# Reading the interface between a minibinder and a STAS domain

The starting design is an 84-residue minibinder that lays its first and third helices against a STAS domain-containing protein from Alphaproteobacteria.

Target sequence: MDYRIDNNGGKATVVFTGDITFSENVSFRQLLKDISDQSVEVCNFDLSSVDMVDSAGLGMFLIAREQSETAGWKLTVSGAQGHVASMLKLTKLSDLLDA

Starting design: MTVTEKLEELLTIANKMIGYTEWYQRQGDSKEVREIKKGLLKTRKKIEKNLAAGKEDAKAKRKAEKILNSVVYLMHRLAKIIKA

Predicted complex (target, then binder):
């Protein structure tokens, strides 16, 4: 998993590439810390280049949602397709898709 | 999106999470990992029972929804452990 954060005046986009799986846990924790350090108002997770997410990846999204609620910033998700979109819908993370 | 299809996906998720809890137990035992694994094993039994029943009625849909909520709850707890 690779990511980059584009922050434009408190509106951030995190662009993910590769798969979001259990082995990426350390990178994801660092991502959440990086977001917190930037004091964003809105953060969008762009999943358009993500082909696969497993149960650990879904759990990490649950943690991200919890942190956004606690810190008072808004988390959204865009670009999810195929299996990734289905897993977000199944696990009730579909409200992040701005449906 | 039949009840059967939803339960099959949840079974796959539960089995994967059970594997993660077993990996964590080999790294060092903890009460919280043991509790999460116990909950996952109980939930997997419920999934298997409802798959065997093969029902698609409103009661079966409600049971599948309760199972989904349990899986998501345990997924969230497990994620908090690996975050630490």
């Amino acid at each position: 998993m690779d990511y980059r954060i584009d922050n434009n005046g408190g509106k951030a986009t995190v662009v993910f590439t590769g798969d979001i799986t259990f082995s990426e846990n350390v990178s994801f924790r660092q991502l959440l810390k990086d977001i917190s350090d930037q004091s964003v108002e809105v953060c969008n997770f762009d999943l358009s280049s993500v082909d696969m997410v497993d149960s650990a990846g879904l759990g990490m999204f649950l943690i991200a949602r919890e942190q956004s609620e606690t810190a008072g910033w808004k988390l959204t998700v865009s670009g999810a397709q195929g299996h990734v979109a289905s897993m977000l819908k199944l696990t009730k993370l579909s409200d992040l898709l701005d449906a | 999106m039949t009840v059967t299809e939803k339960l099959e996906e949840l079974l796959t998720i539960a089995n994967k999470m059970i594997g993660y809890t077993e990996w964590y137990q080999r790294q060092g035992d903890s009460k919280e990992v043991r509790e999460i694994k116990k909950g996952l094993l109980k939930t997997r039994k419920k999934i298997e029972k409802n798959l065997a029943a093969g029902k698609e009625d409103a009661k079966a849909k409600r049971k599948a929804e309760k199972i989904l909520n349990s899986v998501v709850y345990l997924m969230h707890r497990l994620a908090k452990i690996i975050k630490a």

Binder helix 1 runs from the target's Leu90 and Met87, past Ser55, to Phe22. Helix 3 crosses the target's Leu58, Gly59, Leu62 and Ile63, with salt bridges to Lys92 and Glu66 at the edges. All structures and binding outcomes here are predictions, untested by experiment.

Every mutation is in the binder, and each mutant is built from and compared with the current lead, the best design so far.

## Lys16Glu

Is Lys16Glu a gain-of-affinity substitution?

Result: Yes, predicted affinity improves greatly, and this mutant becomes the current lead. On helix 1, lysine only grazes target Ser55, whereas glutamate hydrogen-bonds to both its side chain and its backbone. These bonds seem to outweigh the nearby negative charge of target Asp54.

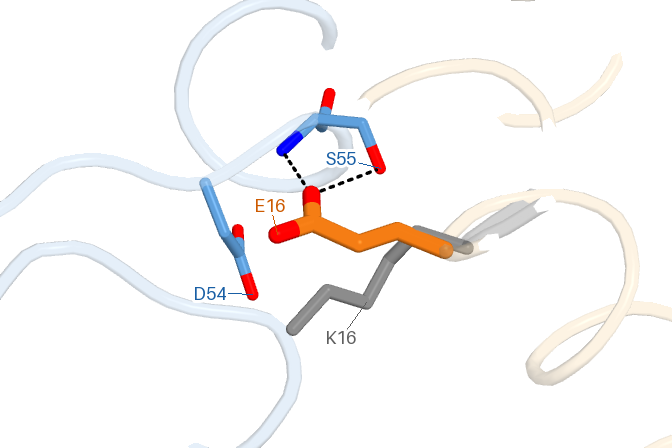
Lys16Glu beside target Asp54 and Ser55, with the old side chain gray, the new one orange and target residues blue. These views use one predicted model apiece and draw its polar contacts as dashes; the text counts only contacts that most of the models share.

## Ile13Phe and Tyr20Ile

Is the Ile13Phe, Tyr20Ile mutant a weaker or stronger partner for the target?

Result: Stronger, by prediction, and both mutations enter the current lead. Phe13 settles against target Ser55, Leu58, Met87 and Leu90, which isoleucine hardly reaches. Ile20 keeps target Phe22 but gives up Ala56 and a hydrogen bond to Asp54. Fuller packing may help, though neither mutation can be credited alone.

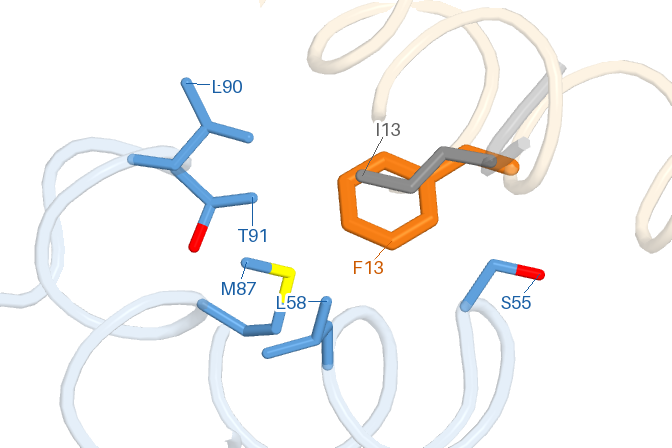
Ile13Phe among target Ser55, Leu58, Met87 and Leu90.

## Phe13Arg

Should Phe13Arg be avoided?

Result: Not necessarily; it is predicted to be neutral, and the lead keeps Phe13. Arginine loses target Leu58 and Leu90 but retains Met87 and makes a backbone hydrogen bond with Ser55. That bond and new contacts elsewhere, including binder Leu10 against target Leu90, may compensate.

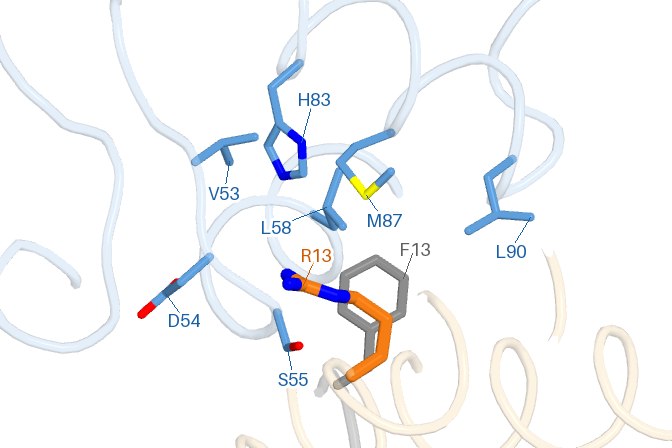
Phe13Arg near target Ser55, Leu58, Met87 and Leu90.

## Leu68Lys

Does Leu68Lys bring a gain in affinity?

Result: No, it reduces predicted affinity. The new lysine on helix 3 still touches target Leu90 and also meets Lys92, whose salt bridge with binder Glu65 disappears. Placing one positive charge beside another plausibly disturbs that pairing.

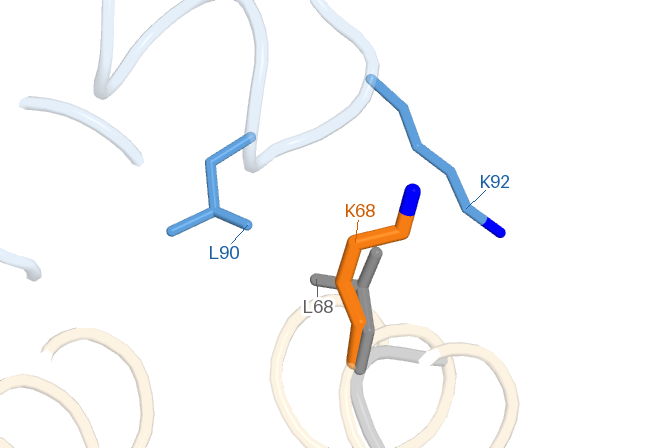
Leu68Lys beside target Leu90 and Lys92.

## Met17Leu and Glu65Asp

Do Met17Leu and Glu65Asp make a weaker or stronger partner?

Result: Weaker, the prediction suggests. Leu17 rests on target Ser55 as methionine does, but Asp65 loses the salt bridge to target Lys92. Aspartate is one carbon shorter than glutamate and may fall short, although a cost from Leu17 cannot be excluded.

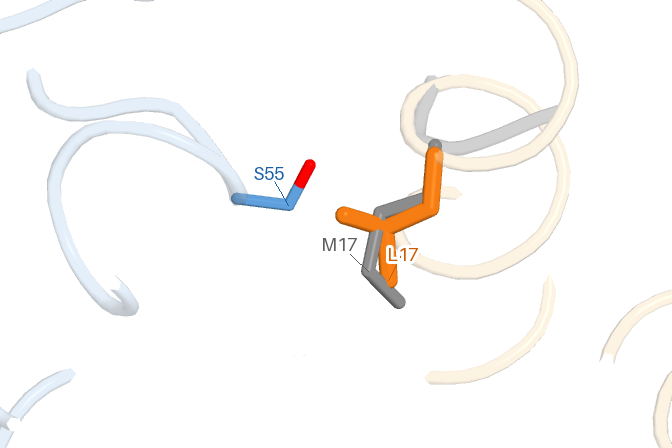
Met17Leu next to target Ser55.

## Phe13Ile and Ala79Phe

Should Phe13Ile with Ala79Phe be avoided?

Result: Yes, predicted binding drops sharply. Ile13 only skims the surface that phenylalanine covers. Phe79 keeps alanine's contacts with target Gly59 and Ile63 and extends to Ser55 and Ala56, while binder Met17 and Met75 lose touch with that serine. Underfilling one site and crowding another could both contribute.

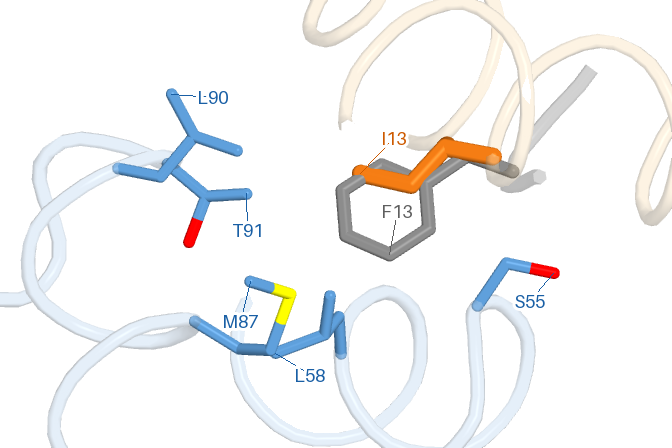
Phe13Ile among target Ser55, Leu58, Met87 and Leu90.

## Glu9Arg and Ile20Trp

Are Glu9Arg and Ile20Trp a gain-of-affinity pair?

Result: No, computed affinity falls steeply. Arg9 reverses a charge on helix 1 while still touching target Met87 and Leu90. Trp20 spreads from target Phe22 onto Asp54, Ser55 and Ala56. The contacts do not explain the loss, though the large ring might intrude where binder Glu16 hydrogen-bonds.

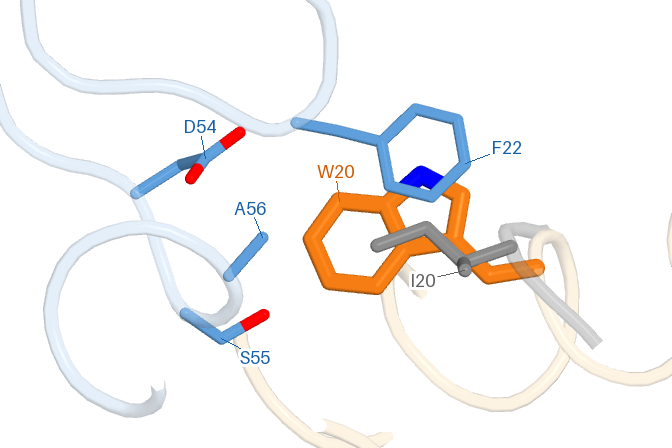
Ile20Trp with target Phe22, Asp54, Ser55 and Ala56.

## Glu9Ile and Glu16Leu

Is the Glu9Ile, Glu16Leu mutant a weaker or stronger partner?

Result: Much weaker, by prediction, and its position on the target is too uncertain to read new contacts. In the lead, Glu9 lies against target Met87 and Leu90, and Glu16 hydrogen-bonds to target Ser55. A leucine side chain cannot make those bonds, a plausible cause that this pair does not isolate.

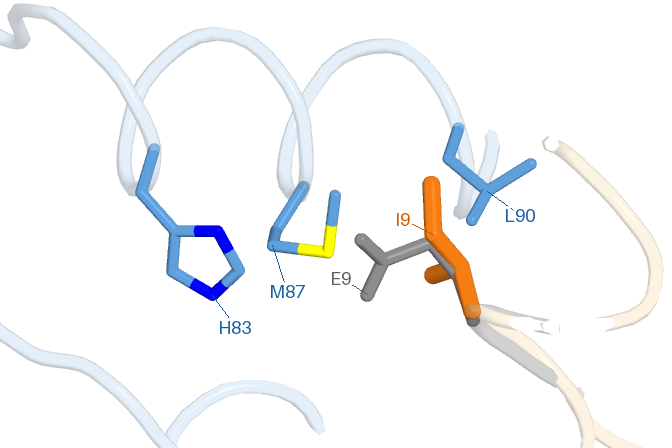
Glu9Ile, with the mutant laid onto the lead's pose, near target His83, Met87 and Leu90.

## Met75Thr and Ala84Tyr

Should Met75Thr with Ala84Tyr be avoided?

Result: Yes, predicted binding drops heavily, and the mutant cannot be placed reliably. In the lead, Met75 spans target Ser55, Leu58, Gly59, Leu62 and Thr91, while the terminal Ala84 just brushes target Arg29. Short, polar threonine probably cannot fill methionine's place, but tyrosine may also cost something.

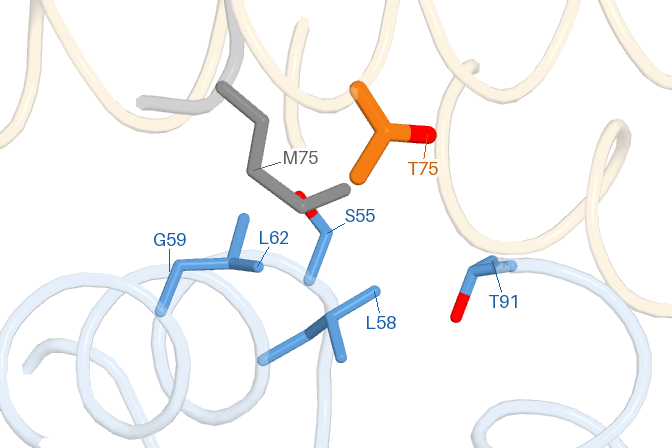
Met75Thr with target Ser55, Leu58, Gly59, Leu62 and Thr91.

## Glu9His and Lys83Leu

Do Glu9His and Lys83Leu bring a gain in affinity?

Result: Yes, predicted affinity improves, and both join the current lead. His9 keeps glutamate's contacts with target Met87 and Leu90. At the end of helix 3, Lys83 touches only target Ile63, whereas Leu83 adds Phe28, Arg29 and Met60, with a backbone hydrogen bond to Arg29. Covering this largely hydrophobic patch is the likelier explanation, though neither mutation is tested alone.

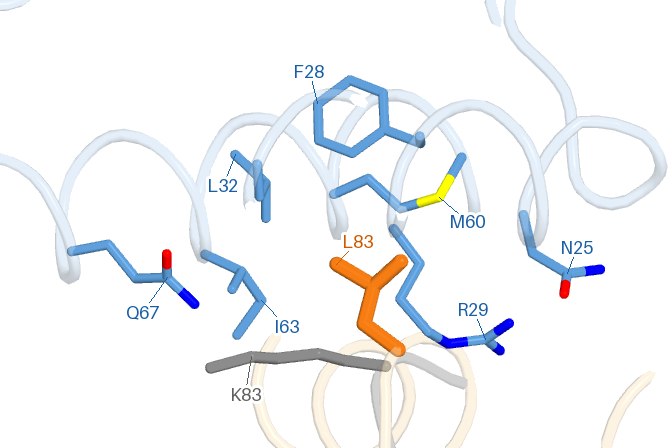
Lys83Leu among target Phe28, Arg29, Met60 and Ile63.

## Asn69Asp

Is the Asn69Asp mutant a weaker or stronger partner?

Result: Apparently neither, as modelled, so Asn69 stays. Its hydrogen bond to target Lys92 becomes a salt bridge. That lysine already pairs with binder Glu65, so another acid may add little.

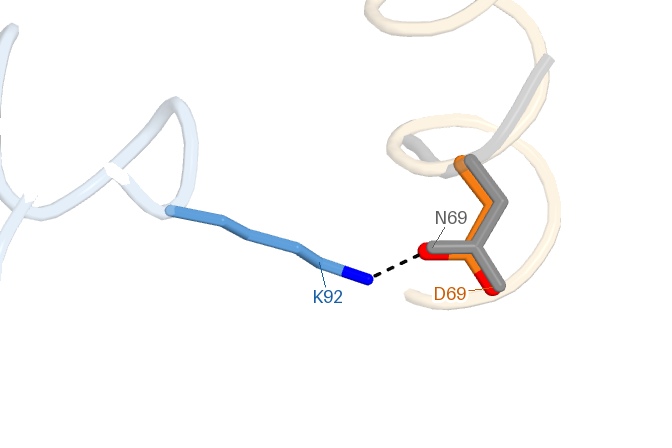
Asn69Asp beside target Lys92.

## His76Tyr and Ala79Gly

Should His76Tyr with Ala79Gly be avoided?

Result: Not necessarily; the pair is computed to be neutral, leaving the lead unchanged. Like histidine, Tyr76 touches target Leu62 and Ile63 and hydrogen-bonds to Glu66. Gly79 retains little of alanine's contact with target Gly59 and Ile63, while binder Ile82 gains target Met60. Small gains and losses may cancel.

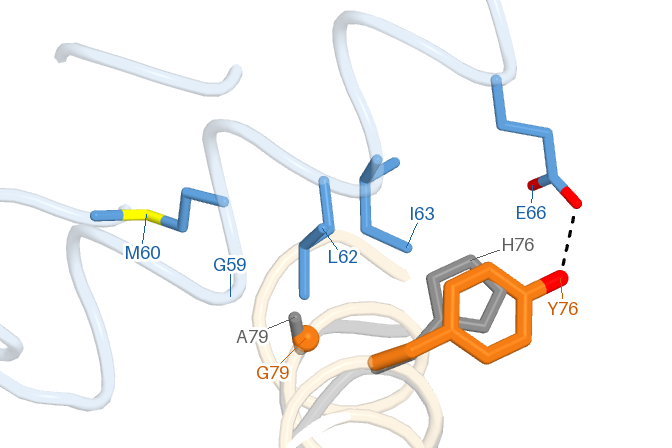
His76Tyr and Ala79Gly with target Gly59, Met60, Leu62, Ile63 and Glu66.

## Glu16Ser

Is Glu16Ser a gain-of-affinity substitution?

Result: No, predicted affinity is about unchanged, and Glu16 stays. Serine keeps a hydrogen bond to target Ser55, loses the one to its backbone, and removes the like charge near Asp54. This suggests that binder position 16 needs hydrogen bonding more than negative charge.

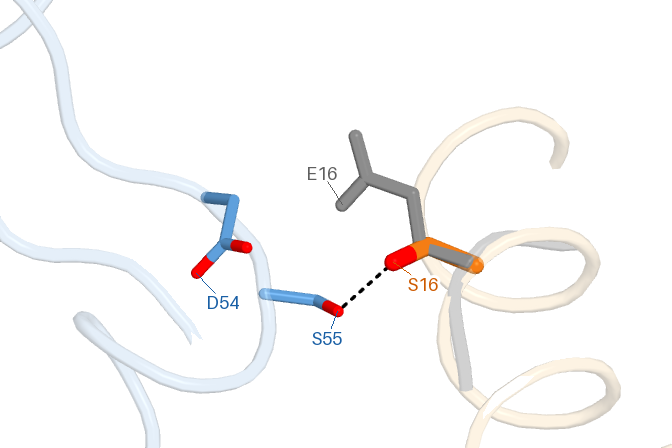
Glu16Ser beside target Asp54 and Ser55.

## Trp23Tyr

Does Trp23Tyr make a weaker or stronger partner?

Result: Neither, the prediction suggests, and Trp23 remains. Either aromatic side chain on helix 1 leans against target Phe22, so the smaller ring seems sufficient.

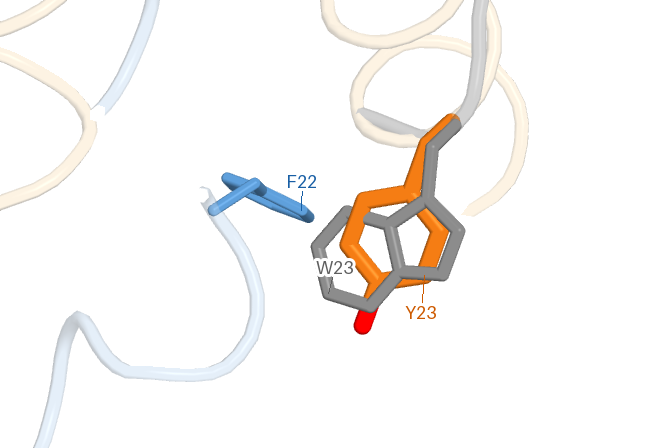
Trp23Tyr next to target Phe22.

## His9Asn and Phe13Leu

Should His9Asn with Phe13Leu be avoided?

Result: Not necessarily; modelled binding is about the same, and the lead stands. Asn9 keeps target Met87 but loses Leu90, and Leu13 keeps only target Ser55 and Leu58. Binder Leu10 picks up target Leu90, perhaps covering for its smaller neighbours.

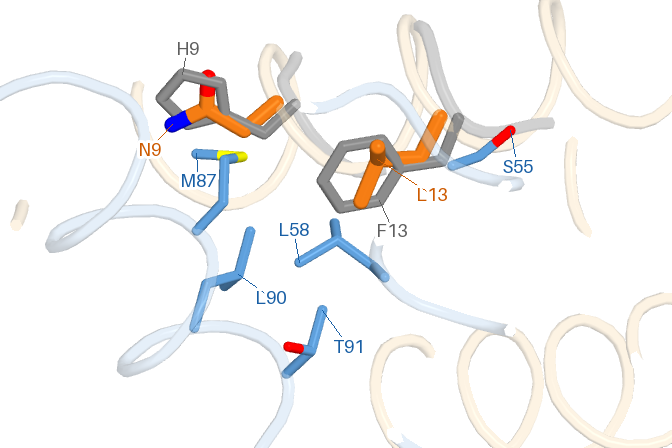
Phe13Leu and His9Asn with target Ser55, Leu58, Met87 and Leu90.

## Ile82Trp and Leu83Arg

Are Ile82Trp and Leu83Arg a gain-of-affinity pair?

Result: No, they greatly reduce predicted affinity. Trp82 keeps target Phe22 and Asn25 and adds Ala56 and Met60. Arg83 leaves target Phe28, Arg29 and Met60 and forms a salt bridge with Glu66, which loses its hydrogen bond to binder His76. The bridge may be a poor exchange for leucine's packing, and tryptophan's bulk could share the blame.

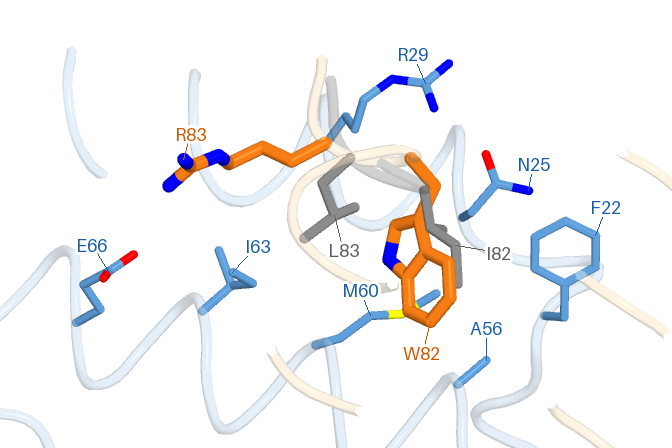
Ile82Trp and Leu83Arg near target Phe22, Arg29, Met60, Ile63 and Glu66.

## Trp23Tyr and His76Tyr

Is the Trp23Tyr, His76Tyr mutant a weaker or stronger partner?

Result: Apparently neither, as computed, so the pair is not carried forward. Tyr23 preserves the contact with target Phe22. Tyr76 loses target Leu62 here but keeps Ile63 and the hydrogen bond to Glu66. Both sites seem to accept another aromatic ring.

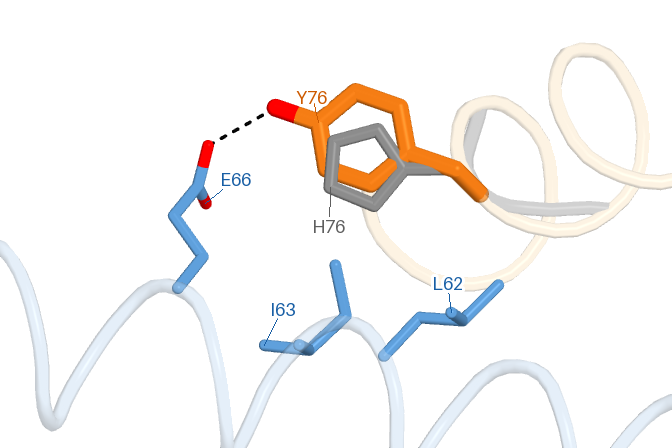
His76Tyr beside target Leu62, Ile63 and Glu66.

## Met75Ala

Should Met75Ala be avoided?

Result: Yes, predicted binding drops, and Met75 stays. Alanine loses target Leu62 and Thr91 and scarcely reaches Ser55, Leu58 and Gly59. As a single mutation, it supports the inference that methionine's long, nonpolar side chain usefully fills the centre of the interface.

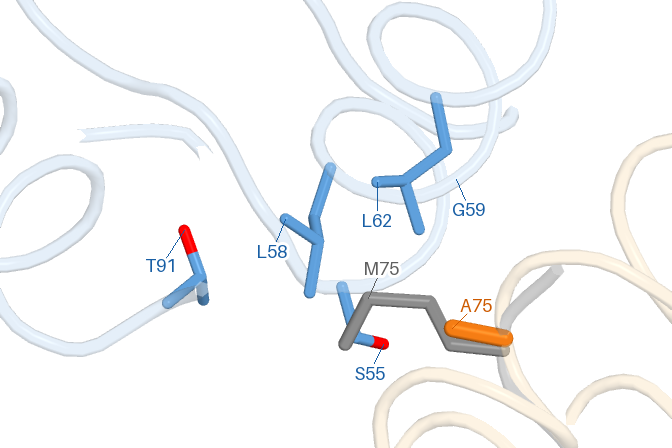
Met75Ala among target Ser55, Leu58, Gly59, Leu62 and Thr91.

## The overall best design

The best design carries Glu9His, Ile13Phe, Lys16Glu, Tyr20Ile and Lys83Leu. It ranks far above the start, and its interface is predicted with confidence.

Final sequence: MTVTEKLEHLLTFANEMIGITEWYQRQGDSKEVREIKKGLLKTRKKIEKNLAAGKEDAKAKRKAEKILNSVVYLMHRLAKIILA

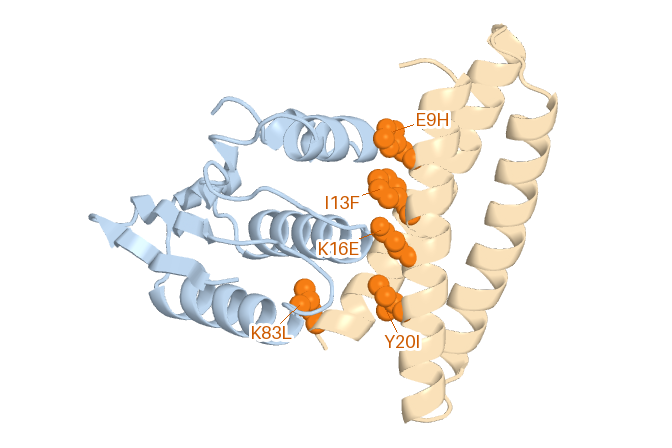
The whole complex, with the target pale blue, the binder pale orange and side chains that differ from the start as orange spheres.

## What this target wants from a binder

On helix 1, the predictions favor a hydrogen-bonding side chain at position 16, glutamate or serine, facing target Ser55. They favor Phe13 together with Ile20, although position 13 also accepts arginine, or leucine alongside Asn9. Either tryptophan or tyrosine at position 23 suits target Phe22.

On helix 3, they favor a long, nonpolar Met75 over target Leu58, Gly59 and Leu62, and Leu83, introduced with His9, against target Phe28, Met60 and Ile63. The best-ranked designs also keep position 79 small, a hydrogen-bonding ring at 76 facing target Glu66, and Glu65 within reach of target Lys92.

The predictions most directly disfavor lysine at binder position 16 or 68 and alanine at 75. Paired mutations add less certain warnings against leucine at 16, aspartate at 65, threonine at 75, arginine at 83, phenylalanine at 79 and tryptophan at 20 or 82. Those large rings all touch more of the target in mutants that fare far worse, so added contact alone is a poor guide to predicted binding.